# Side-chain replacements in a minibinder against a Bacteroidota/Chlorobiota RNA-binding protein

The target is an RNA-binding protein from the Bacteroidota/Chlorobiota group.

Target sequence: MKSKRKSKLLSIKDLTSEFYNSEKMKKGINEVELLNTWNKISSKQIQSRTKKLFIKENKLYIKVNSAPLRNELYNNRKILLEKFKEEHKYLLEIYFI

Starting binder sequence: SLNLTPSERKQEIYRRFQRIFSLISELLASGGDEEAIEAVMREMRESGKFFAQNGEEDAVEFNRKVYANLVDITGDDPADFERAVN

Modelled complex:
Amino acid sequence: MKSKRKSKLLSIKDLTSEFYNSEKMKKGINEVELLNTWNKISSKQIQSRTKKLFIKENKLYIKVNSAPLRNELYNNRKILLEKFKEEHKYLLEIYFI
Amino acid sequence: SLNLTPSERKQEIYRRFQRIFSLISELLASGGDEEAIEAVMREMRESGKFFAQNGEEDAVEFNRKVYANLVDITGDDPADFERAVN
């Protein structure tokens, strides 16, 4: 009984380690962390217009489905980047697309 | 009920994985405490249903395998997982 429990827990540990360390999972979790930061610093109106958020070559891309809002965010991108860098120091730039 | 955009669905998928990994970490740290086992089994069913509804078949299979190992400990009905996701 004790060894069966340990054997099953070890199996779960191995399954979880394999799944957790996949590139798909790492990328997906990083996107959630970036989105969480975005939601802390942006209004509900901006959040509702945000379609996609991803990173490429340490540059953050935020897709917004409103041209006027995209322009407003672009005009504030330096301030927004500095806010992001508080939690994501590796970021080089932010783009609104 | 709320309609999720494709981006919101993707983010919710990975939020559920963060919760799953946290619960599994607690399970392993406790050495298989009964409350931790029950919490993981409940989450496997609930998130498994969400993953199935969103076409995340690899995630459903992961949840199924974790669930199977836990029912081998508890003696619970393995059909409870399939009932939740199908």

All structures and binding effects described here are computed predictions, and none is an experimental measurement.

## Arg15 to Ser and Asp72 to Glu

Relative to the starting binder, the first working design, replacing Arg15 with Ser and Asp72 with Glu is predicted to leave complex formation about unchanged. In binder helix 1, Arg15 only grazes the target, as does serine. In helix 3, Glu72 still rests against target Lys8 but lacks the aspartate's salt bridge to it and the backbone hydrogen bond to target Lys4. These polar contacts appear dispensable here. Neither replacement is kept.

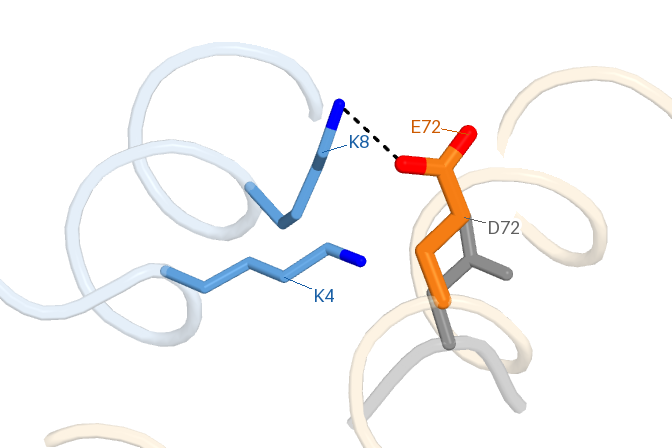
Binder Asp72 to Glu beside target Lys4 and Lys8, with the old side chain in gray, the new one in orange and target residues in blue. Only one of the repeated predictions is pictured each time, with dashes for its possible hydrogen bonds; the text counts only contacts that most of the models share.

## Ile24 to Lys and Asn69 to Glu

As a result of Ile24 to Lys and Asn69 to Glu, predicted affinity falls sharply, and the mutant is dropped. Glu69 in helix 3 stays against target Lys8 and Ile12, adding a salt bridge to the former and a hydrogen bond to target Ser11. Lys24 in helix 1 still meets target Thr16, but binder Phe21 loses target Phe19 and Met25, and binder Gln18 loses target Ile29. A charge at position 24 may unsettle this largely nonpolar patch, although the two effects cannot be separated.

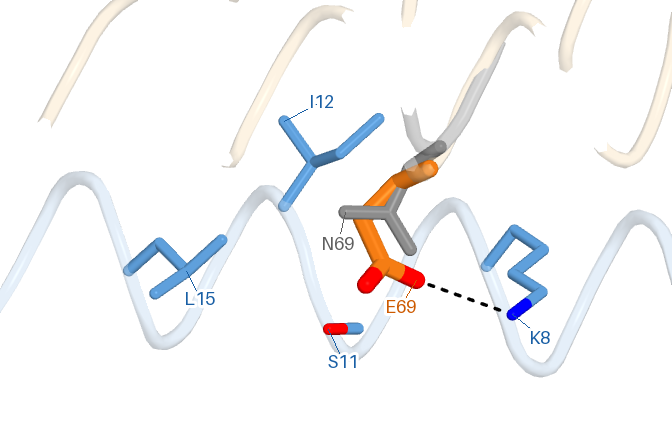
Binder Asn69 to Glu with target Lys8, Ser11, Ile12 and Leu15.

## Gln18 to Lys

The Gln18 to Lys mutant is predicted to bind about as well as the working design. Glutamine in helix 1 lies against target Ile29, whereas lysine finds no lasting partner, which suggests that this contact contributes little by itself. Gln18 stays.

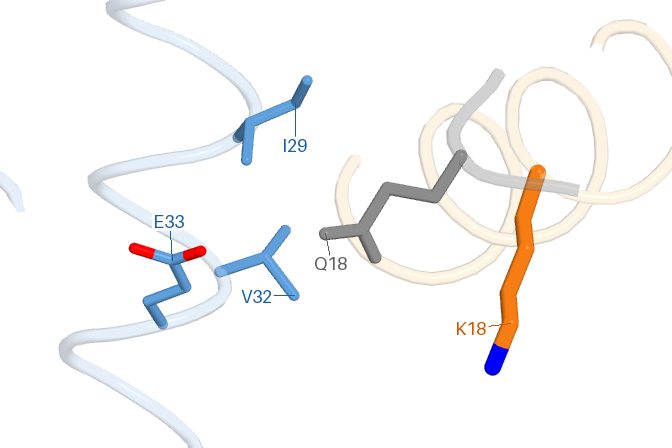
Binder Gln18 to Lys with target Ile29, Val32 and Glu33.

## Leu28 to Met and Asp72 to Lys

Against the target, the mutant combining Leu28 to Met and Asp72 to Lys is modelled to perform on par with the working design. Met28 in helix 1 keeps the leucine's contacts with target Leu9 and Lys13 and also reaches target Ile12. Lys72 retains the backbone hydrogen bond to target Lys4 but puts a like charge beside target Lys8 in place of a salt bridge. The effects may cancel, or both may be small. Neither replacement is carried forward.

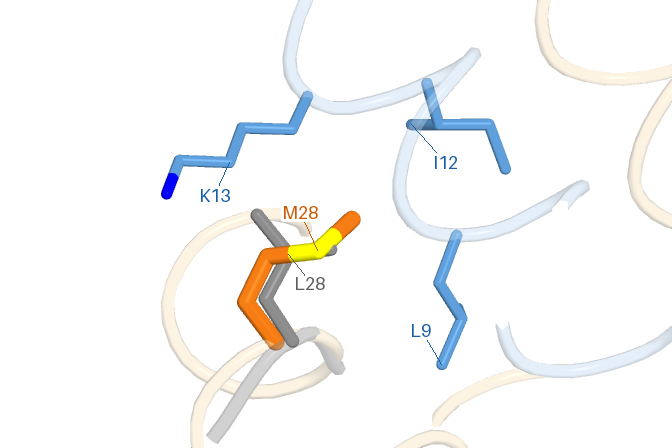
Binder Leu28 to Met with target Leu9, Ile12 and Lys13.

## Asp58 to Pro

For the binder in complex with the target, Asp58 to Pro is computed to be roughly affinity-neutral. Either residue in helix 3 only brushes target Phe19, so the interface seems to have little to lose when the charge gives way to a rigid ring. Asp58 is retained.

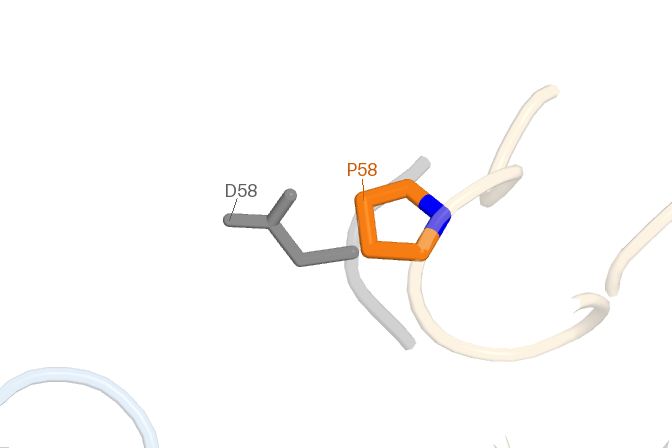
Binder Asp58 to Pro, with no target residue near enough to be drawn.

## Lys10 to Met and Gln11 to Tyr

For Lys10 to Met with Gln11 to Tyr, both in helix 1, the predicted outcome is essentially no change in affinity. Met10 gives up the salt bridge to target Glu31 and gains no steady contact. Gln11 touches target Val32 and Leu35, while tyrosine keeps the latter and hydrogen-bonds to the backbone of target Leu53. One polar contact may compensate for the other. The working design stands.

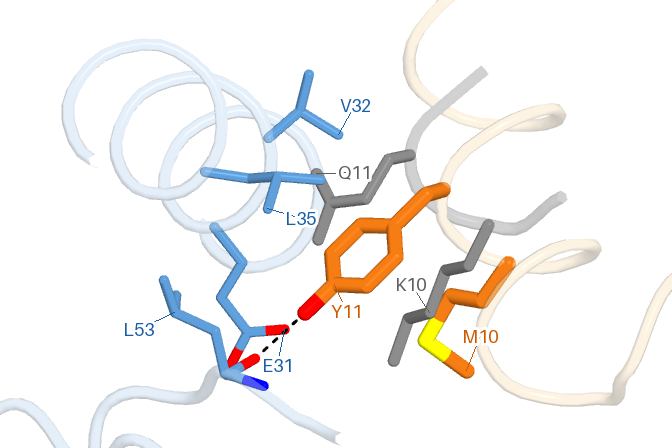
Binder Gln11 to Tyr and Lys10 to Met with target Glu31, Val32, Leu35 and Leu53.

## Ser7 to Leu and Asp33 to Ser

Relative to the working design, Ser7 to Leu with Asp33 to Ser is predicted to favor complex formation. Ser7 in helix 1 hydrogen-bonds to the backbone of target Lys51, whereas leucine nestles against target Leu35, Thr50 and Lys51. Binder loop position 33 makes no stable contact in either form, and binder Phe21 loses target Ile29. Nonpolar burial by Leu7 is the likelier source of the gain, though it is not tested alone. This mutant becomes the working design.

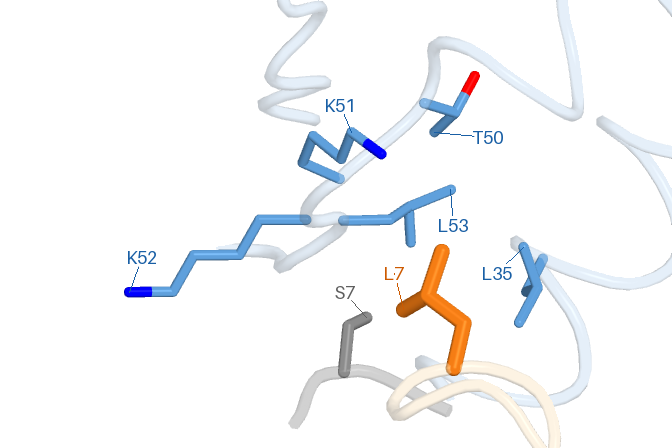
Binder Ser7 to Leu with target Leu35, Thr50, Lys51, Lys52 and Leu53.

## Phe17 to Tyr and Asp58 to Tyr

With Phe17 to Tyr and Asp58 to Tyr, predicted affinity holds. In the current working design, Phe17 in helix 1 contacts target Phe19, Tyr20 and Met25 and makes a backbone hydrogen bond to target Tyr20. Tyr17 reproduces all of this, so its hydroxyl appears to add nothing, while Tyr58 merely skims target Phe19 and Lys24. Neither is adopted.

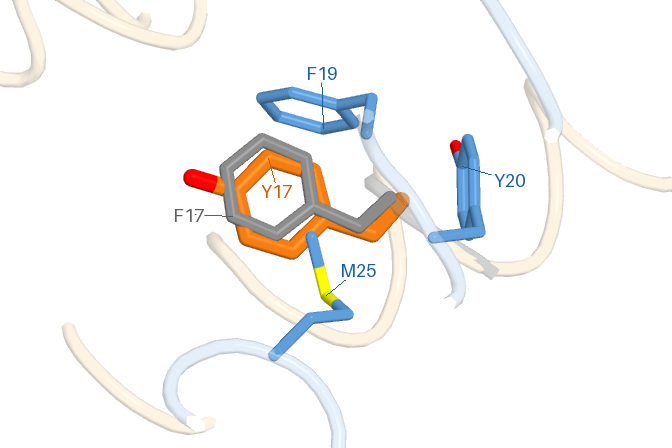
Binder Phe17 to Tyr with target Phe19, Tyr20 and Met25.

## Gln11 to Gly and Phe17 to Met

The mutant carrying Gln11 to Gly and Phe17 to Met is predicted to bind the target better, and it becomes the working design. Both positions lose contacts. Gly11 largely gives up target Leu35 and loses the glutamine's hydrogen bond to target Asn36, while Met17 keeps only target Met25.

Elsewhere on the binder, Arg15 now hydrogen-bonds to target Asn36, Phe21 regains target Ile29, and Glu56 forms a salt bridge with target Lys24. Less bulk may let these residues settle against the target, but neither replacement can be credited alone.

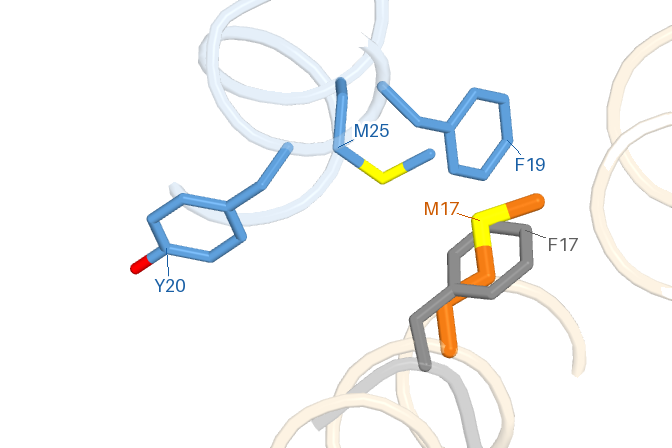
Binder Phe17 to Met with target Phe19, Tyr20 and Met25.

## Phe21 to Trp

Against the target, the Phe21 to Trp mutant is expected to perform on par with the working design. Phenylalanine in helix 1 sits among target Thr16, Phe19, Tyr20, Met25 and Ile29, of which the larger indole keeps only Tyr20 and Ile29. Target Tyr20 gains a backbone hydrogen bond with binder Met17 and a contact with binder Phe62, which may offset the loss. Phe21 stays.

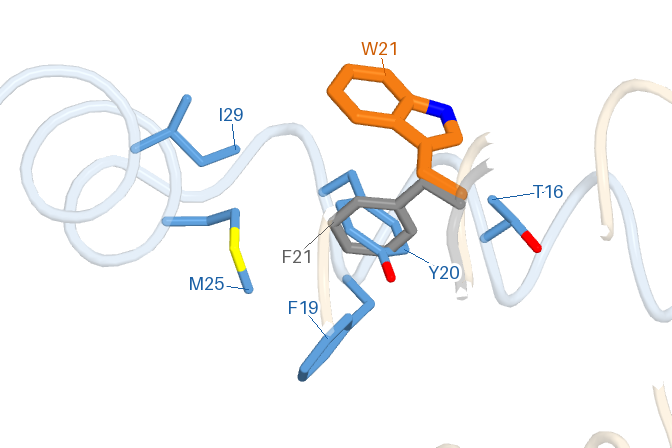
Binder Phe21 to Trp with target Thr16, Phe19, Tyr20, Met25 and Ile29.

## Val85 to Ile

In the modelled complex, Val85 to Ile is about affinity-neutral. Neither side chain at this helix 4 position steadily engages the target, which probably explains the result. The replacement is not kept.

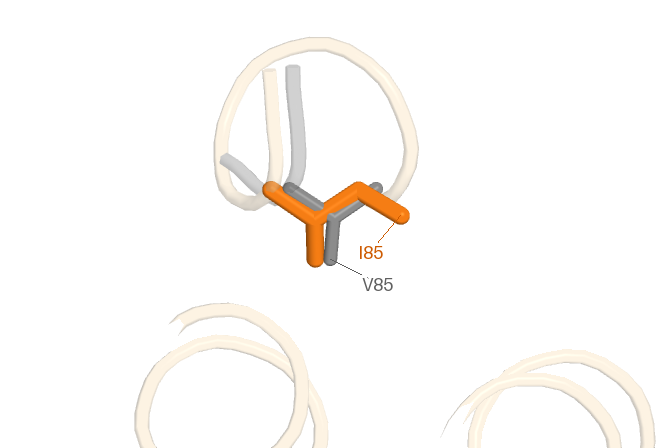
Binder Val85 to Ile, with no target residue close enough to be shown.

## Leu28 to Tyr and Lys65 to Ile

For Leu28 to Tyr with Lys65 to Ile, the predicted outcome is a loss of affinity, and both are discarded. Tyr28 keeps target Lys13 but loses target Leu9, which both leucine and methionine reach. Ile65 in helix 3 contacts target Leu15 as lysine does, and binder Phe21 loses target Ile29. A rigid ring may fit position 28 less well than an aliphatic chain, although Ile65 could also contribute.

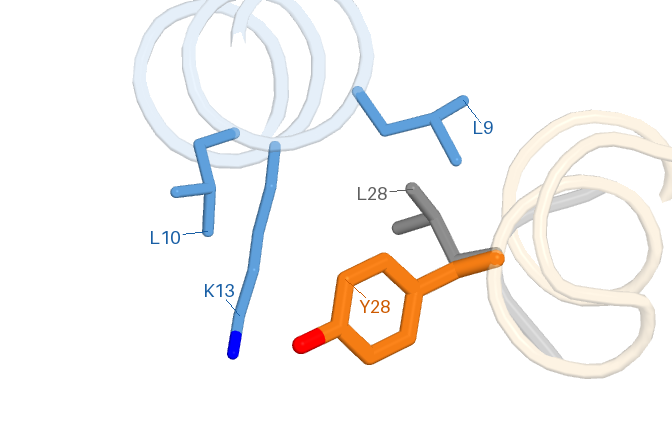
Binder Leu28 to Tyr with target Leu9, Leu10 and Lys13.

## Leu27 to Arg and Phe62 to Tyr

Relative to the working design, Leu27 to Arg with Phe62 to Tyr is predicted to disfavor complex formation. Arg27 in helix 1 abandons the leucine's contact with target Leu9. Tyr62 in helix 3 keeps target Leu15, Thr16 and Phe19, adds target Tyr20 and hydrogen-bonds to target Thr16. Binder Met17 and Leu28 also gain contacts, but binder Phe21 loses target Phe19, Met25 and Ile29. The lost nonpolar packing may outweigh the additions, with either replacement responsible. Neither is kept.

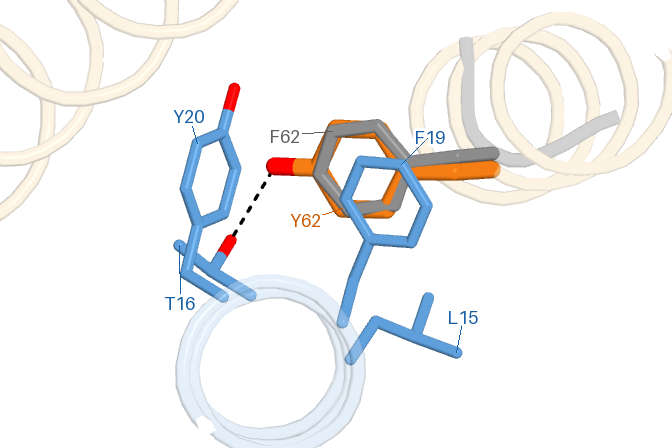
Binder Phe62 to Tyr with target Leu15, Thr16, Phe19 and Tyr20.

## Tyr14 to His and Arg15 to Ala

As a result of Tyr14 to His and Arg15 to Ala, computed affinity drops steeply, and the working design stands. Tyr14 in helix 1 covers target Met25, Gly28, Ile29 and Val32, while the smaller histidine reaches only the last two. Ala15 cannot make the arginine's hydrogen bond to target Asn36. Binder Gln18 and Phe21 both lose target Ile29, and Phe21 also loses target Met25.

A helical glycine leaves a hollow that a large ring can fill, so Tyr14 plausibly anchors this region. Ser15 is tolerated in the starting binder, but Arg15 has no hydrogen bond to the target there, so both replacements may matter here.

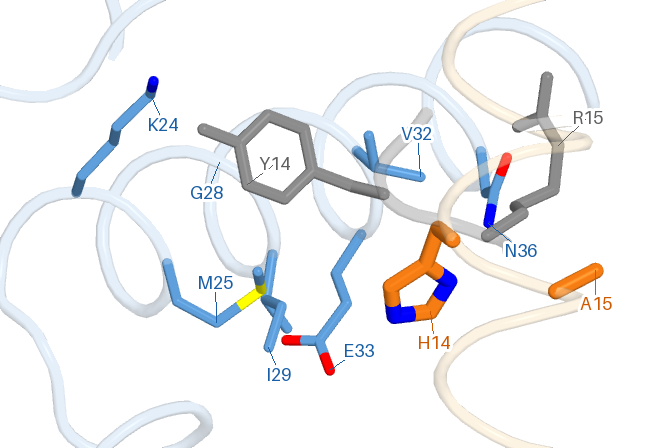
Binder Tyr14 to His and Arg15 to Ala with target residues including Met25, Gly28, Ile29, Val32 and Asn36.

## Ala59 to Met

The Ala59 to Met mutant is predicted to bind the target better and becomes the working design. Alanine in helix 3 scarcely reaches target Phe19, whereas methionine presses against its ring, and binder Met17 now joins it there. The gain belongs to this single replacement and probably reflects a flexible, nonpolar chain filling space beside the aromatic group.

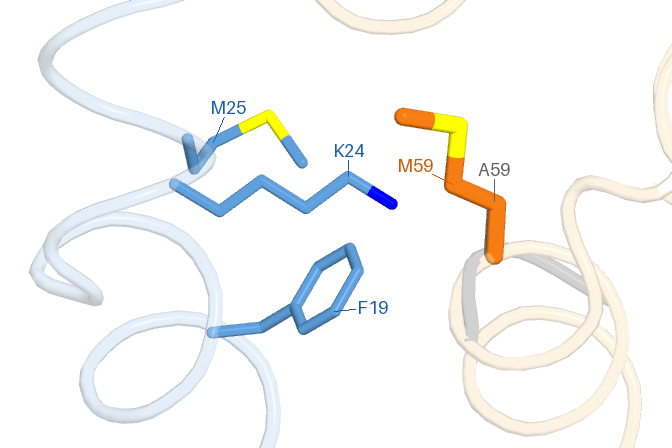
Binder Ala59 to Met with target Phe19, Lys24 and Met25.

## Lys49 to Arg and Asp72 to Glu

Against the target, the mutant with Lys49 to Arg and Asp72 to Glu is predicted to perform much like the working design. Position 49 in helix 2 has no persistent contact with either side chain. Glu72 keeps the backbone hydrogen bond to target Lys4 and the packing against target Lys8, while the salt bridge moves from Lys8 to Lys4, apparently an even exchange. Neither replacement is adopted.

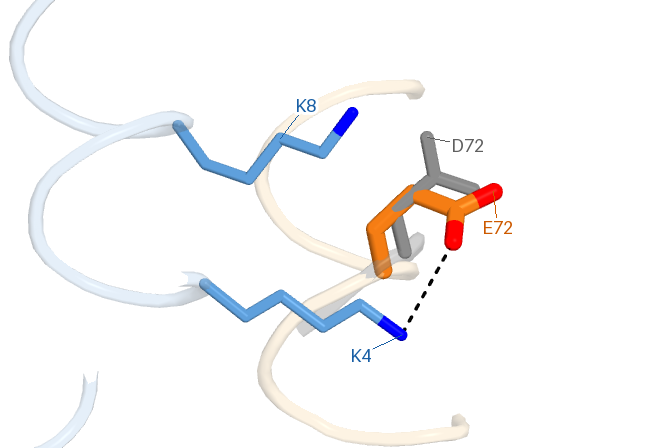
Binder Asp72 to Glu with target Lys4 and Lys8.

## Ile24 to Leu and Asp58 to Phe

For the binder in complex with the target, Ile24 to Leu with Asp58 to Phe is computed to reduce affinity, and the mutant is dropped. Leu24 meets target Thr16 as isoleucine does. Asp58 by now rests on target Phe19 and forms a salt bridge with target Lys24. Phenylalanine touches both, along with target Met25, but cannot pair with the charge.

Binder Glu56 also loses its bridge to target Lys24, binder Gln18 its hydrogen bond to target Glu33, and binder Leu27 its contact with target Leu9. Lost charge pairing is a plausible cause, though the altered branching at position 24 may share in it.

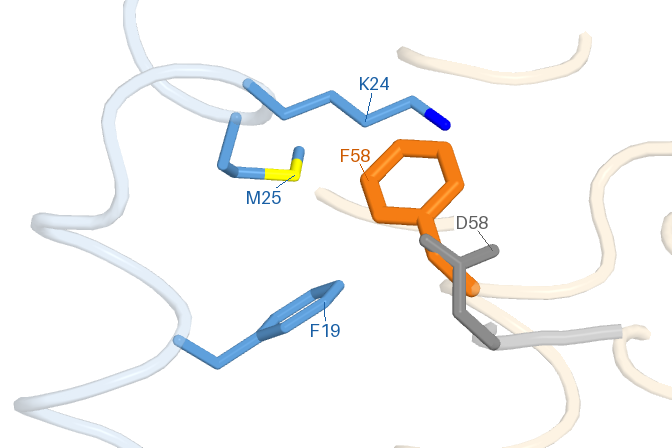
Binder Asp58 to Phe with target Phe19, Lys24 and Met25.

## The combined replacements

The highest-ranked design carries Ser7 to Leu, Gln11 to Gly, Phe17 to Met, Asp33 to Ser and Ala59 to Met. It is predicted to bind far better than the starting binder, and its interface is modelled with confidence.

Final binder sequence: SLNLTPLERKGEIYRRMQRIFSLISELLASGGSEEAIEAVMREMRESGKFFAQNGEEDMVEFNRKVYANLVDITGDDPADFERAVN

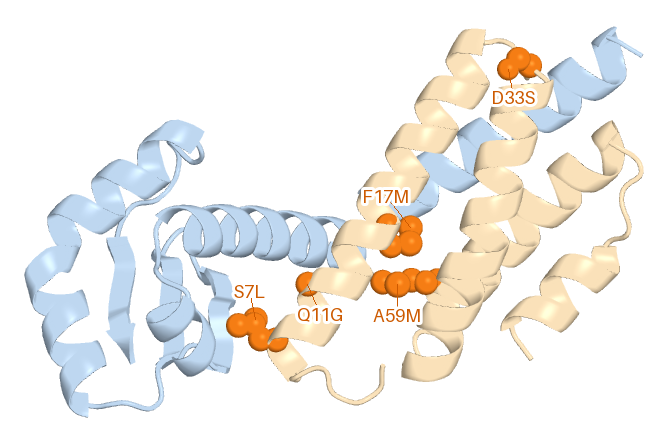
The whole final complex, with the target in pale blue, the binder in pale orange and the side chains that differ from the start as orange spheres.

## What the predictions favor against this target

The predictions favor a largely nonpolar face built from binder helices 1 and 3. At its center, binder Tyr14 lies over target Gly28, while binder Phe21, Phe62, Met17 and Met59 surround target Phe19. Large rings suit positions 14, 21 and 62, and methionine in place of alanine at 59 is the only gain shown in isolation. Aliphatic chains suit the flanks, with binder Leu7 against target Leu35 and Thr50, and binder Leu27 and Leu28 against target Leu9. Binder Val66 and Leu70 cover target Ile12 but are untested. Reduced bulk at binder positions 11 and 17 is favored as a pair.

Among polar contacts, the predictions support keeping binder Glu56 and Asp58 near target Lys24, and binder Arg15 near target Asn36, once those pairings form. Binder positions 10, 18 and 72 appear more forgiving.

The replacements to treat warily all come from double mutants, so their individual costs are uncertain. They include a smaller ring at binder position 14, a change from isoleucine at 24, a charge at 27, an aromatic ring at 28 and removal of a paired acid at 58. The predictions do not favor gaining a hydrogen bond or salt bridge at the expense of the central nonpolar packing.